Scientist: The target is a putative phage head-tail adaptor, and what stands out is a phenylalanine in one of its loops, a large greasy ring in the middle of the site. The binder is a 94-residue helical minibinder. Here are both starting sequences.
Target: MNIGKMRHRIALKKPIIGEDVGFGSVIEWKNVGSVWAEFLKQRITPSAIIGDGTAVLITQGIRIRPREIEKGWHVEENGRTYKVIDVDRSDPAVYVLTTEAVET
Starting binder: SRMMRRIDRTERRLRRLLRELRKAKSLREFIRILRKMARELARLLRSYEKAYGDKQVVREVKQKMKEALISTPRDAARVLNPILAILRRAVRNQ

Folding the sequences together gives this model.
Amino acid sequence: MNIGKMRHRIALKKPIIGEDVGFGSVIEWKNVGSVWAEFLKQRITPSAIIGDGTAVLITQGIRIRPREIEKGWHVEENGRTYKVIDVDRSDPAVYVLTTEAVET
Amino acid sequence: SRMMRRIDRTERRLRRLLRELRKAKSLREFIRILRKMARELARLLRSYEKAYGDKQVVREVKQKMKEALISTPRDAARVLNPILAILRRAVRNQ
């Protein structure tokens, strides 16, 4: 019986808050390593906030083995960047990250 | 109004700086451009406060600037646009 495997290699980027430049604080992204991950089915939700029906909210679930990771970190794969908006640690064997794509 | 024209001129300068920000090739250059944007906004706020004495709007705008976290040029635009809207509305209410 086959069980899904972690097939994606992702880089983890930690936000380092820099000095206030008078127009906010600049964020530097520190690469803290790469890990294997499983990408879950994307969820696509219409955005009611805009009201014109053209905007959607897309979230990407990502499973990794337990390690340091926090809300606000970035996950990068194949030139795509995802911002961690939640970390579910309820299963001691696997963390589930809820992420949103970041446009660059 | 005279203040509205000043806001328009400042917005044009800020839009030029946003275009430069999108082209920045290093963190050092990114920070330098953001500092220029901060100086433009600070100048505008001083002019607004001098013209009307409205400290509450100035404090509101300064708080939004202080809270901002900037990683990309889009982040800078997301902070800038509401600030300009607040100032334009405030001027119209004078």
What meets that ring, and how far can we trust the picture?

Colleague: The ring is the target's Phe23. The binder's Leu34, Met37, Ala38 and Leu41 from helix 2 pack on it, as does Val79 from helix 4. Around it, binder Arg35 pairs with the target's Glu19, Arg74 pairs with Glu103, and the loop at 68 to 71 lines up with the strand from Ser25 to Trp29. All of this, the shapes as well as the verdicts below, comes from computational prediction; no assay stands behind it. Each round changes the running best, which for now is the start.

Scientist: Round one is L34I with I70Q. Binder Leu34 packs on the target's Val21 and Phe23, while Ile70, in the loop, makes backbone hydrogen bonds with Ser25 and Ile27. How would you characterise the impact on the bound state?

Colleague: It is predicted to be strongly destabilised, so the start remains the running best. The model finds no placement it trusts, so there are no new contacts to read. Gln70 puts a polar side chain where a greasy one was, which may contribute, but the two replacements can't be separated.

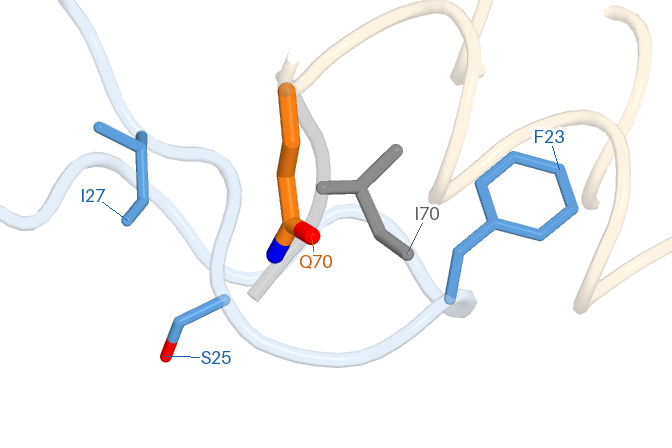
Close-up of I70Q, with the old side chain gray, the new one orange and the target's Phe23, Ser25 and Ile27 blue. Here and below, any dashes link polar atoms that lie close in one sampled model; the text goes by what most predictions agree on, which may be fewer bonds.

Scientist: Next, I70L, A76S and V79E together. Ile70 has those backbone bonds, Ala76 only grazes the target's Phe23, and Val79 packs on it. Could this give the binder a tighter hold?

Colleague: No, a much looser hold is predicted, and the start stays. Again the pose is too uncertain to interpret. Glu79 would bring a negative charge to a greasy ring, a plausible part of the trouble.

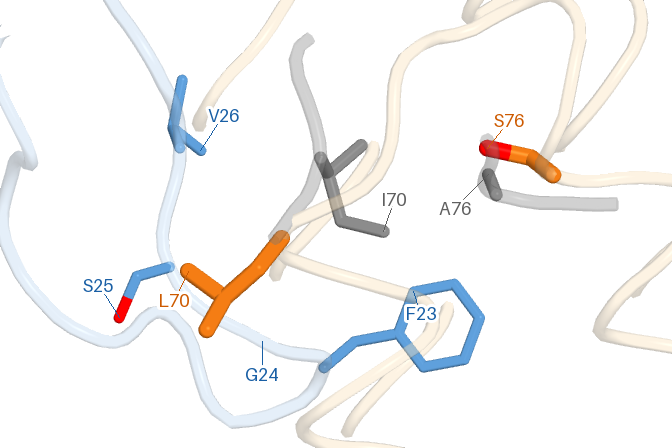
Close-up of I70L and A76S, laid onto the earlier design's pose, with the target's Phe23, Gly24, Ser25 and Val26.

Scientist: Then L27Y, L69M and R74Q. Leu27 packs on the target's Glu28, Leu69 on Ile17's neighbour across the sheet, Ile27, and Arg74 holds the salt bridge to Glu103. Does this impair binding?

Colleague: Yes, binding is predicted to be impaired, plainly though not drastically, and the start is kept. Tyr27 packs on Val26 and Glu28, Met69 on Ile17 and Ile27, Gln74 on Thr104, and the binder's Ile31 gains Val21. So greasy contact grows while the salt bridge goes. Neutral Gln can't replace that charge pairing, which may outweigh the gains.

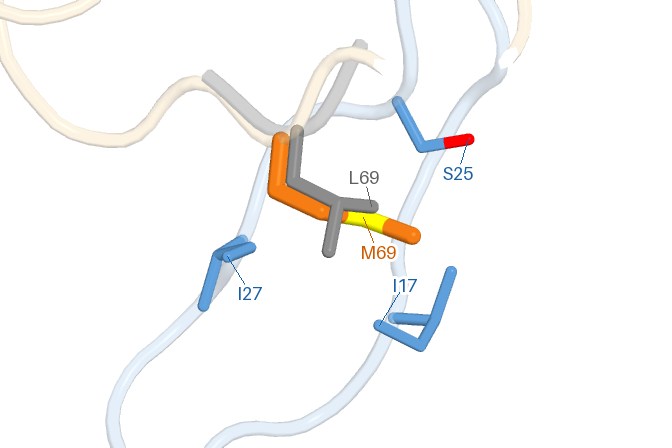
Close-up of L69M, with the target's Ile17, Ser25 and Ile27.

Scientist: Now I70M with S71A. Ile70 is bonded through its backbone as before; Ser71 packs on the target's Ile27 and Trp29 and hydrogen-bonds to Trp29. How would binding shift?

Colleague: It would probably weaken, and by a lot; the running best is unchanged. No dependable pose emerges. Ala71 has no hydroxyl to offer a polar partner, which may matter, but Met70 changed at the same time.

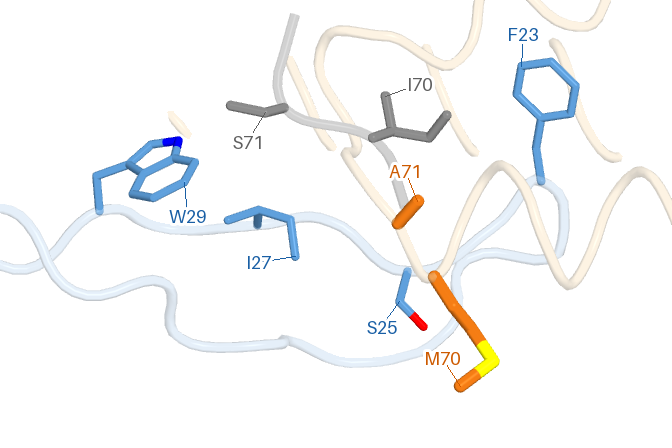
Close-up of I70M and S71A, laid onto the earlier design's pose, with the target's Phe23, Ser25, Ile27 and Trp29.

Scientist: L34Y, I70M and L80I come next. Leu34 packs on the target's Val21 and Phe23, Ile70 keeps its backbone bonds, and Leu80 has only a light touch on Phe23. Does that cost us anything?

Colleague: Yes, a large loss of binding is predicted, and the start still stands. The model can't place the complex with confidence. Tyr34 is bulkier than Leu and may crowd the site, though nothing here isolates it.

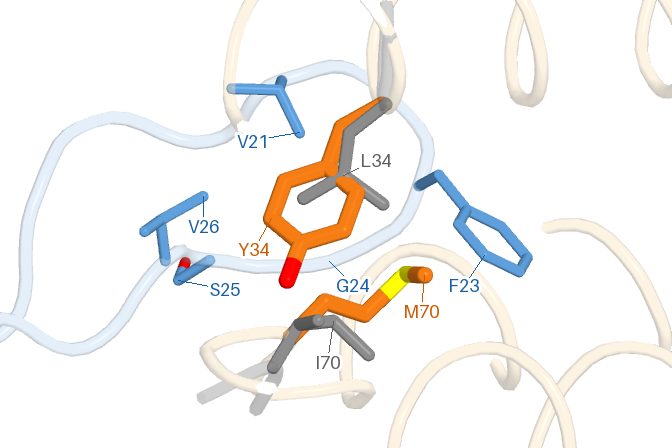
Close-up of L34Y and I70M, laid onto the earlier design's pose, with the target's Val21, Phe23, Gly24, Ser25 and Val26.

Scientist: L27N with A38G. Leu27 lies against the target's Glu28, and Ala38 packs on Gly22 and Phe23. What does the pair do to the strength of the complex?

Colleague: It is predicted to strengthen it, clearly, so this becomes the running best. Yet Asn27 makes no lasting contact and Gly38 only brushes Val21, Gly22 and Phe23. Elsewhere, the binder's Met65 now packs on Phe23 and Ile70 on Gly24. Polar Asn may sit more easily than Leu near a charged Glu, but the pair was tested together.

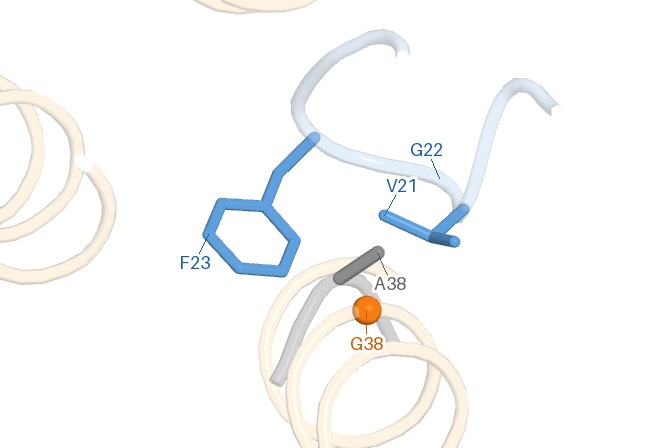
Close-up of A38G, with the target's Val21, Gly22 and Phe23.

Scientist: From that design, L34K, R39K and L80V. Leu34 packs on the target's Val21 and Phe23, Arg39 touches nothing steadily, and Leu80 packs on Phe23. How would you characterise the impact on the bound state?

Colleague: It is predicted to be stabilised, again clearly, and we have a new running best. Lys34 still packs on Val21 and Phe23, and its side chain also hydrogen-bonds to Ser25's backbone. Val80 stays on Phe23; Lys39 remains free. The pose shifts: Asn27's side chain reaches Ile27's backbone, Ser71 bonds to His74 and Thr72 packs on Lys83, while Met65 leaves Phe23, Leu69 leaves Ile17 and Ala68 loses a backbone bond to Ser25. Lys34 plausibly helps by being both long enough to pack and polar enough to bond.

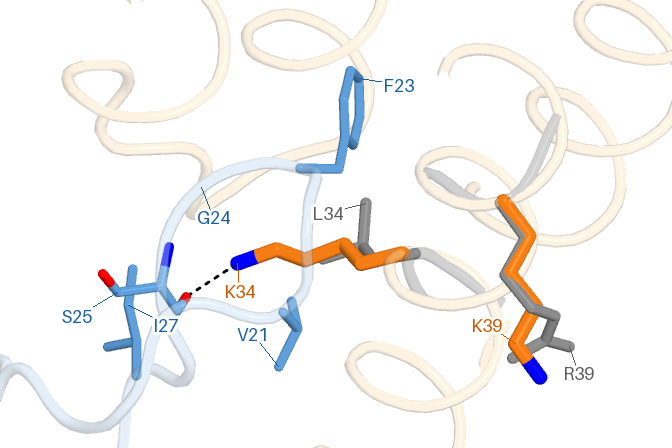
Close-up of L34K and R39K, with the old binder laid onto the new pose and the target's Val21, Phe23, Gly24, Ser25 and Ile27.

Scientist: K34L with R74E. Lys34 has the contacts you just gave. Arg74 hydrogen-bonds to the backbone of the target's Ala101 and forms a salt bridge with Glu103. Could this tighten the hold?

Colleague: No, a far looser one is predicted, and the running best keeps Lys34 and Arg74. Leu34 packs as before but loses the bond to Ser25, and Glu74 finds no steady partner. The pose slips back, giving up the contacts of Asn27, Ser71 and Thr72 gained last round and recovering those of Met65, Ala68 and Leu69. Glu74 would likely be repelled by the target's Glu103.

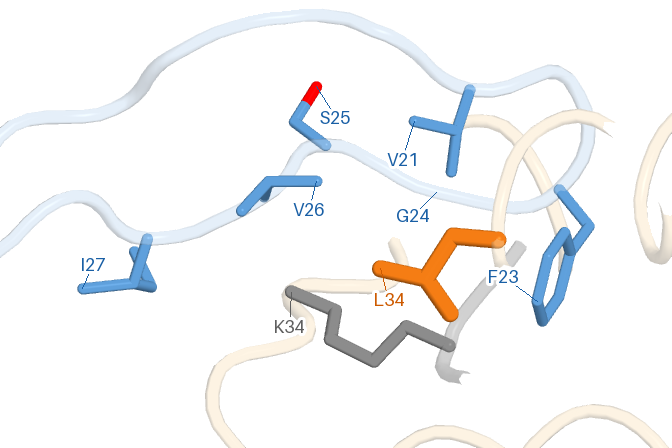
Close-up of K34L, with the target's Val21, Phe23, Gly24, Ser25, Val26 and Ile27.

Scientist: K34E, M65L and N81S. Lys34 packs on Val21 and Phe23 and bonds to Ser25, Met65 shares a backbone bond with the target's Gly24, and Asn81 grazes Gly51. Does this impair binding?

Colleague: Yes, severely, by prediction; nothing is carried forward. No reliable interface comes out. Glu34 reverses the charge and is shorter than Lys, so it may not stand in for it, but three positions moved at once.

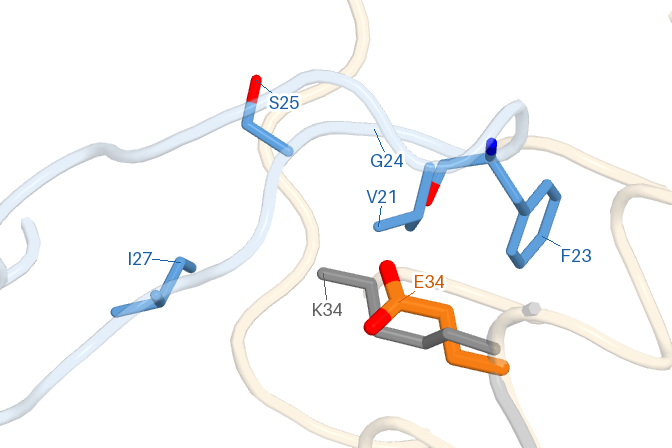
Close-up of K34E, laid onto the earlier design's pose, with the target's Val21, Phe23, Gly24, Ser25 and Ile27.

Scientist: K34Y, again with N81S. The old contacts are the same: Lys34 on Val21, Phe23 and Ser25, Asn81 barely on Gly51. How would binding shift?

Colleague: It would probably weaken greatly, so the running best holds. This time there is a pose. Tyr34 packs on Val21, Phe23 and Val26 and its side chain bonds to Phe23's backbone; Ser81 has no steady contact. Phe30 gains Val26, Met65 gains Phe23 and Ala68 regains its backbone bond to Ser25, but Asn27 loses Ile27, Ile70 loses Phe23 and Ser71 loses His74. The aromatic ring adds greasy contact, which apparently doesn't make up for the polar bonds lost.

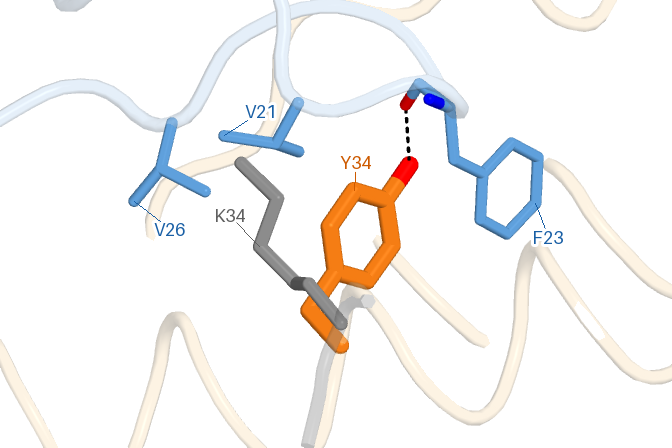
Close-up of K34Y, with the old binder laid onto the new pose and the target's Val21, Phe23 and Val26.

Scientist: E67N with A77E, two positions with no steady contact to the target. Does changing them cost us anything?

Colleague: No, a clear gain in binding is predicted, and this is the new running best. Asn67 still touches nothing, and Glu77 only skims the target's Asp52 and Gly53. Those contacts don't explain the gain, especially with Glu beside another acid.

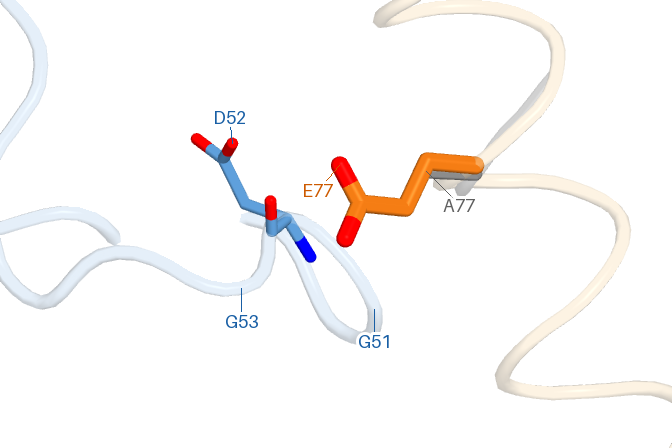
Close-up of A77E, with the target's Gly51, Asp52 and Gly53.

Scientist: R74K with D75E, both keeping their charge. Arg74 now packs on the target's Glu100 and bridges to Glu100 and Glu103; Asp75 packs on and pairs with Lys83. What happens to the strength of the complex?

Colleague: It is predicted to weaken sharply, and both old residues stay. Glu75 keeps its pairing with Lys83, but Lys74 only grazes the two acids. Ser71 also loses His74, Thr72 loses Lys83 and Arg78 loses its salt bridge to Glu100. Arg's larger charged group may serve two acids better than Lys's smaller one.

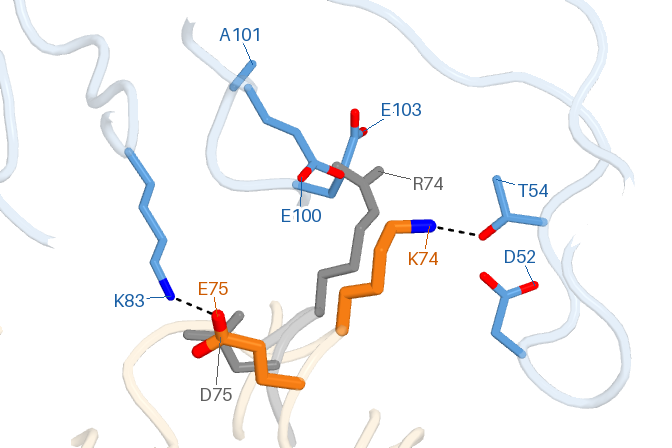
Close-up of R74K and D75E, with the target's Asp52, Thr54, Lys83, Glu100, Ala101 and Glu103.

Scientist: K34L, K64R and V80L. Lys34 packs on Val21 and Phe23 and bonds to Ser25, Lys64 is free of the target, and Val80 packs on Phe23. How would you characterise the impact?

Colleague: The bound state is predicted to be strongly destabilised; the running best is unchanged. Leu34 and Leu80 both still pack, and Arg64 touches nothing. The pose shifts: Met65 gains Phe23, Ala68 a backbone bond to Ser25 and Ile70 Gly24, while Asn27, Ser71 and Thr72 lose Ile27, His74 and Lys83. Leu34 can't make the side-chain bond to Ser25, a likely contributor.

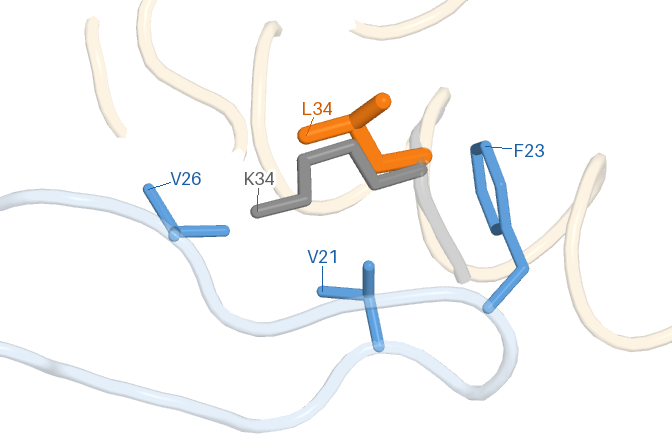
Close-up of K34L, with the old binder laid onto the new pose and the target's Val21, Phe23 and Val26.

Scientist: I31W with R74H. Ile31 packs on the target's Val26, and Arg74 serves Glu100 and Glu103. Could this give a tighter hold?

Colleague: No, a much looser one is expected, and neither replacement is kept. The model commits to no pose. Trp31 is far bulkier than Ile and may not fit, though His74 could equally be to blame.

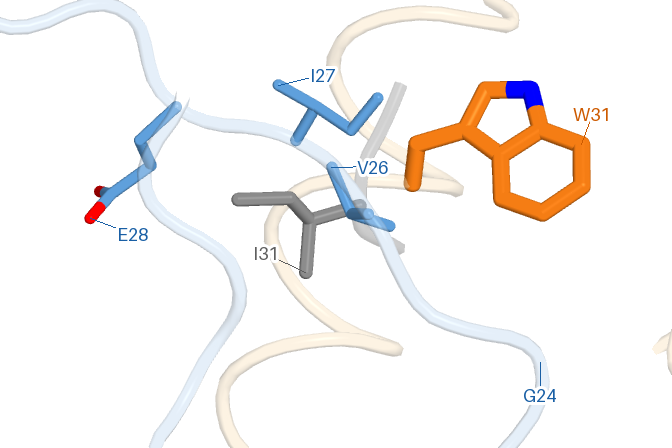
Close-up of I31W, with the target's Gly24, Val26, Ile27 and Glu28.

Scientist: S71N with E77Y. Ser71 packs on the target's Trp29 and hydrogen-bonds to His74; Glu77 skims Asp52 and Gly53. Is binding impaired?

Colleague: Yes, heavily, according to the prediction, and the running best stays put. The interface can't be read with confidence. Asn71 is still polar but larger than Ser, so space may be short there.

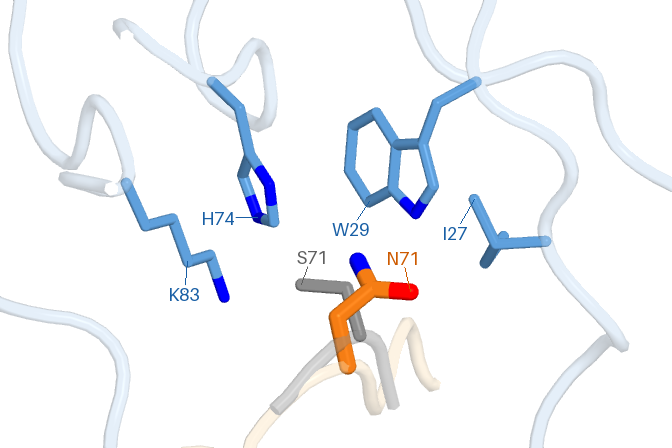
Close-up of S71N, with the target's Ile27, Trp29, His74 and Lys83.

Scientist: N27R, R78H and V80W. Asn27's side chain bonds to the backbone of the target's Ile27, Arg78 pairs with Glu100, and Val80 packs on Phe23. How would binding shift?

Colleague: It would probably weaken by a wide margin, leaving the running best as it was. There is no trustworthy pose to compare. Trp80 adds a lot of bulk beside Phe23, one possible cause among three.

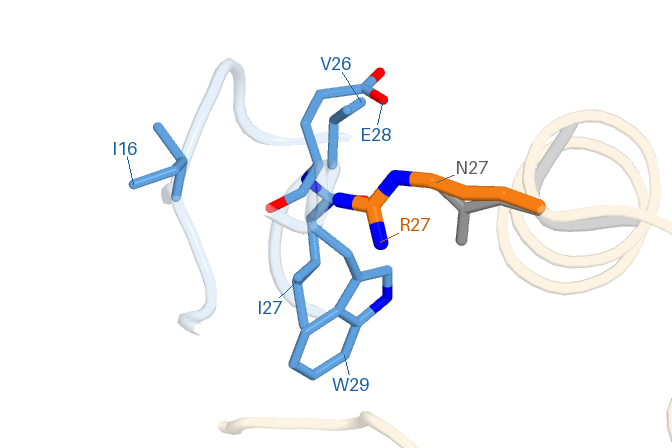
Close-up of N27R, laid onto the earlier design's pose, with the target's Ile16, Val26, Ile27, Glu28 and Trp29.

Scientist: R74E, A76K and V80R. Arg74 bridges to the target's Glu100 and Glu103, while Ala76 and Val80 pack on Phe23. Does this cost us binding?

Colleague: Yes, a large loss is predicted, and the running best survives. No pose is dependable. Glu74 would face two acids of like charge, which probably hurts, and the other two put charge beside a greasy ring.

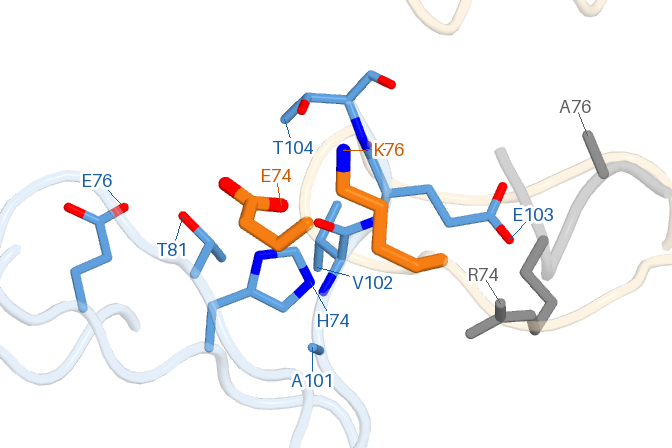
Close-up of R74E and A76K, laid onto the earlier design's pose, with the target's His74, Glu76, Thr81, Ala101, Val102, Glu103 and Thr104.

Scientist: So which design comes out on top?

Colleague: The one carrying E67N and A77E, on top of L27N, A38G, L34K, R39K and L80V. It is predicted to bind far better than the start, with a confident interface.
Best design: SRMMRRIDRTERRLRRLLRELRKAKSNREFIRIKRKMGKELARLLRSYEKAYGDKQVVREVKQKMKNALISTPRDAERVVNPILAILRRAVRNQ

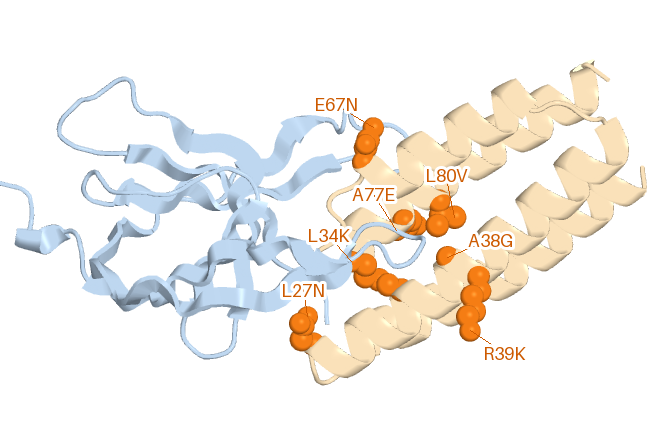
The whole final complex, target pale blue and binder pale orange, with the side chains that differ from the start as orange spheres.

Scientist: What does this target want from a binder, then?

Colleague: The predictions favor a greasy cluster around the target's Phe23, supplied by Met37, Leu41, Ile70, Ala76, Val79 and Val80 of the binder. Compact side chains suit 76 and 80; charge at 76, 79 or 80, or Trp at 80, appears only in rounds that fare far worse. Position 34 favors Lys, which packs on Val21 and Phe23 and also bonds to Ser25; Leu, Tyr and Glu all do badly in its place.

At the edge, charge matters. Arg74 faces Glu100 and Glu103, and Gln, Glu, Lys and His there all come with losses. Arg78 pairs with Glu100, Asp75 with Lys83, and Arg35, never varied, with Glu19. Along the strand, small polar residues look best: Asn27 for Ile27's backbone, Ser71 for His74.

Scientist: And what remains doubtful?

Colleague: Credit and blame, since every round combined replacements. Ile70 is a good example: Gln, Leu and Met each accompany a large predicted loss, yet the contacts don't say why. I'd avoid acids near Glu100 and Glu103, avoid bulk at 31 and 80, and not count greasy contact alone as progress: Tyr34 gained some and still fared far worse.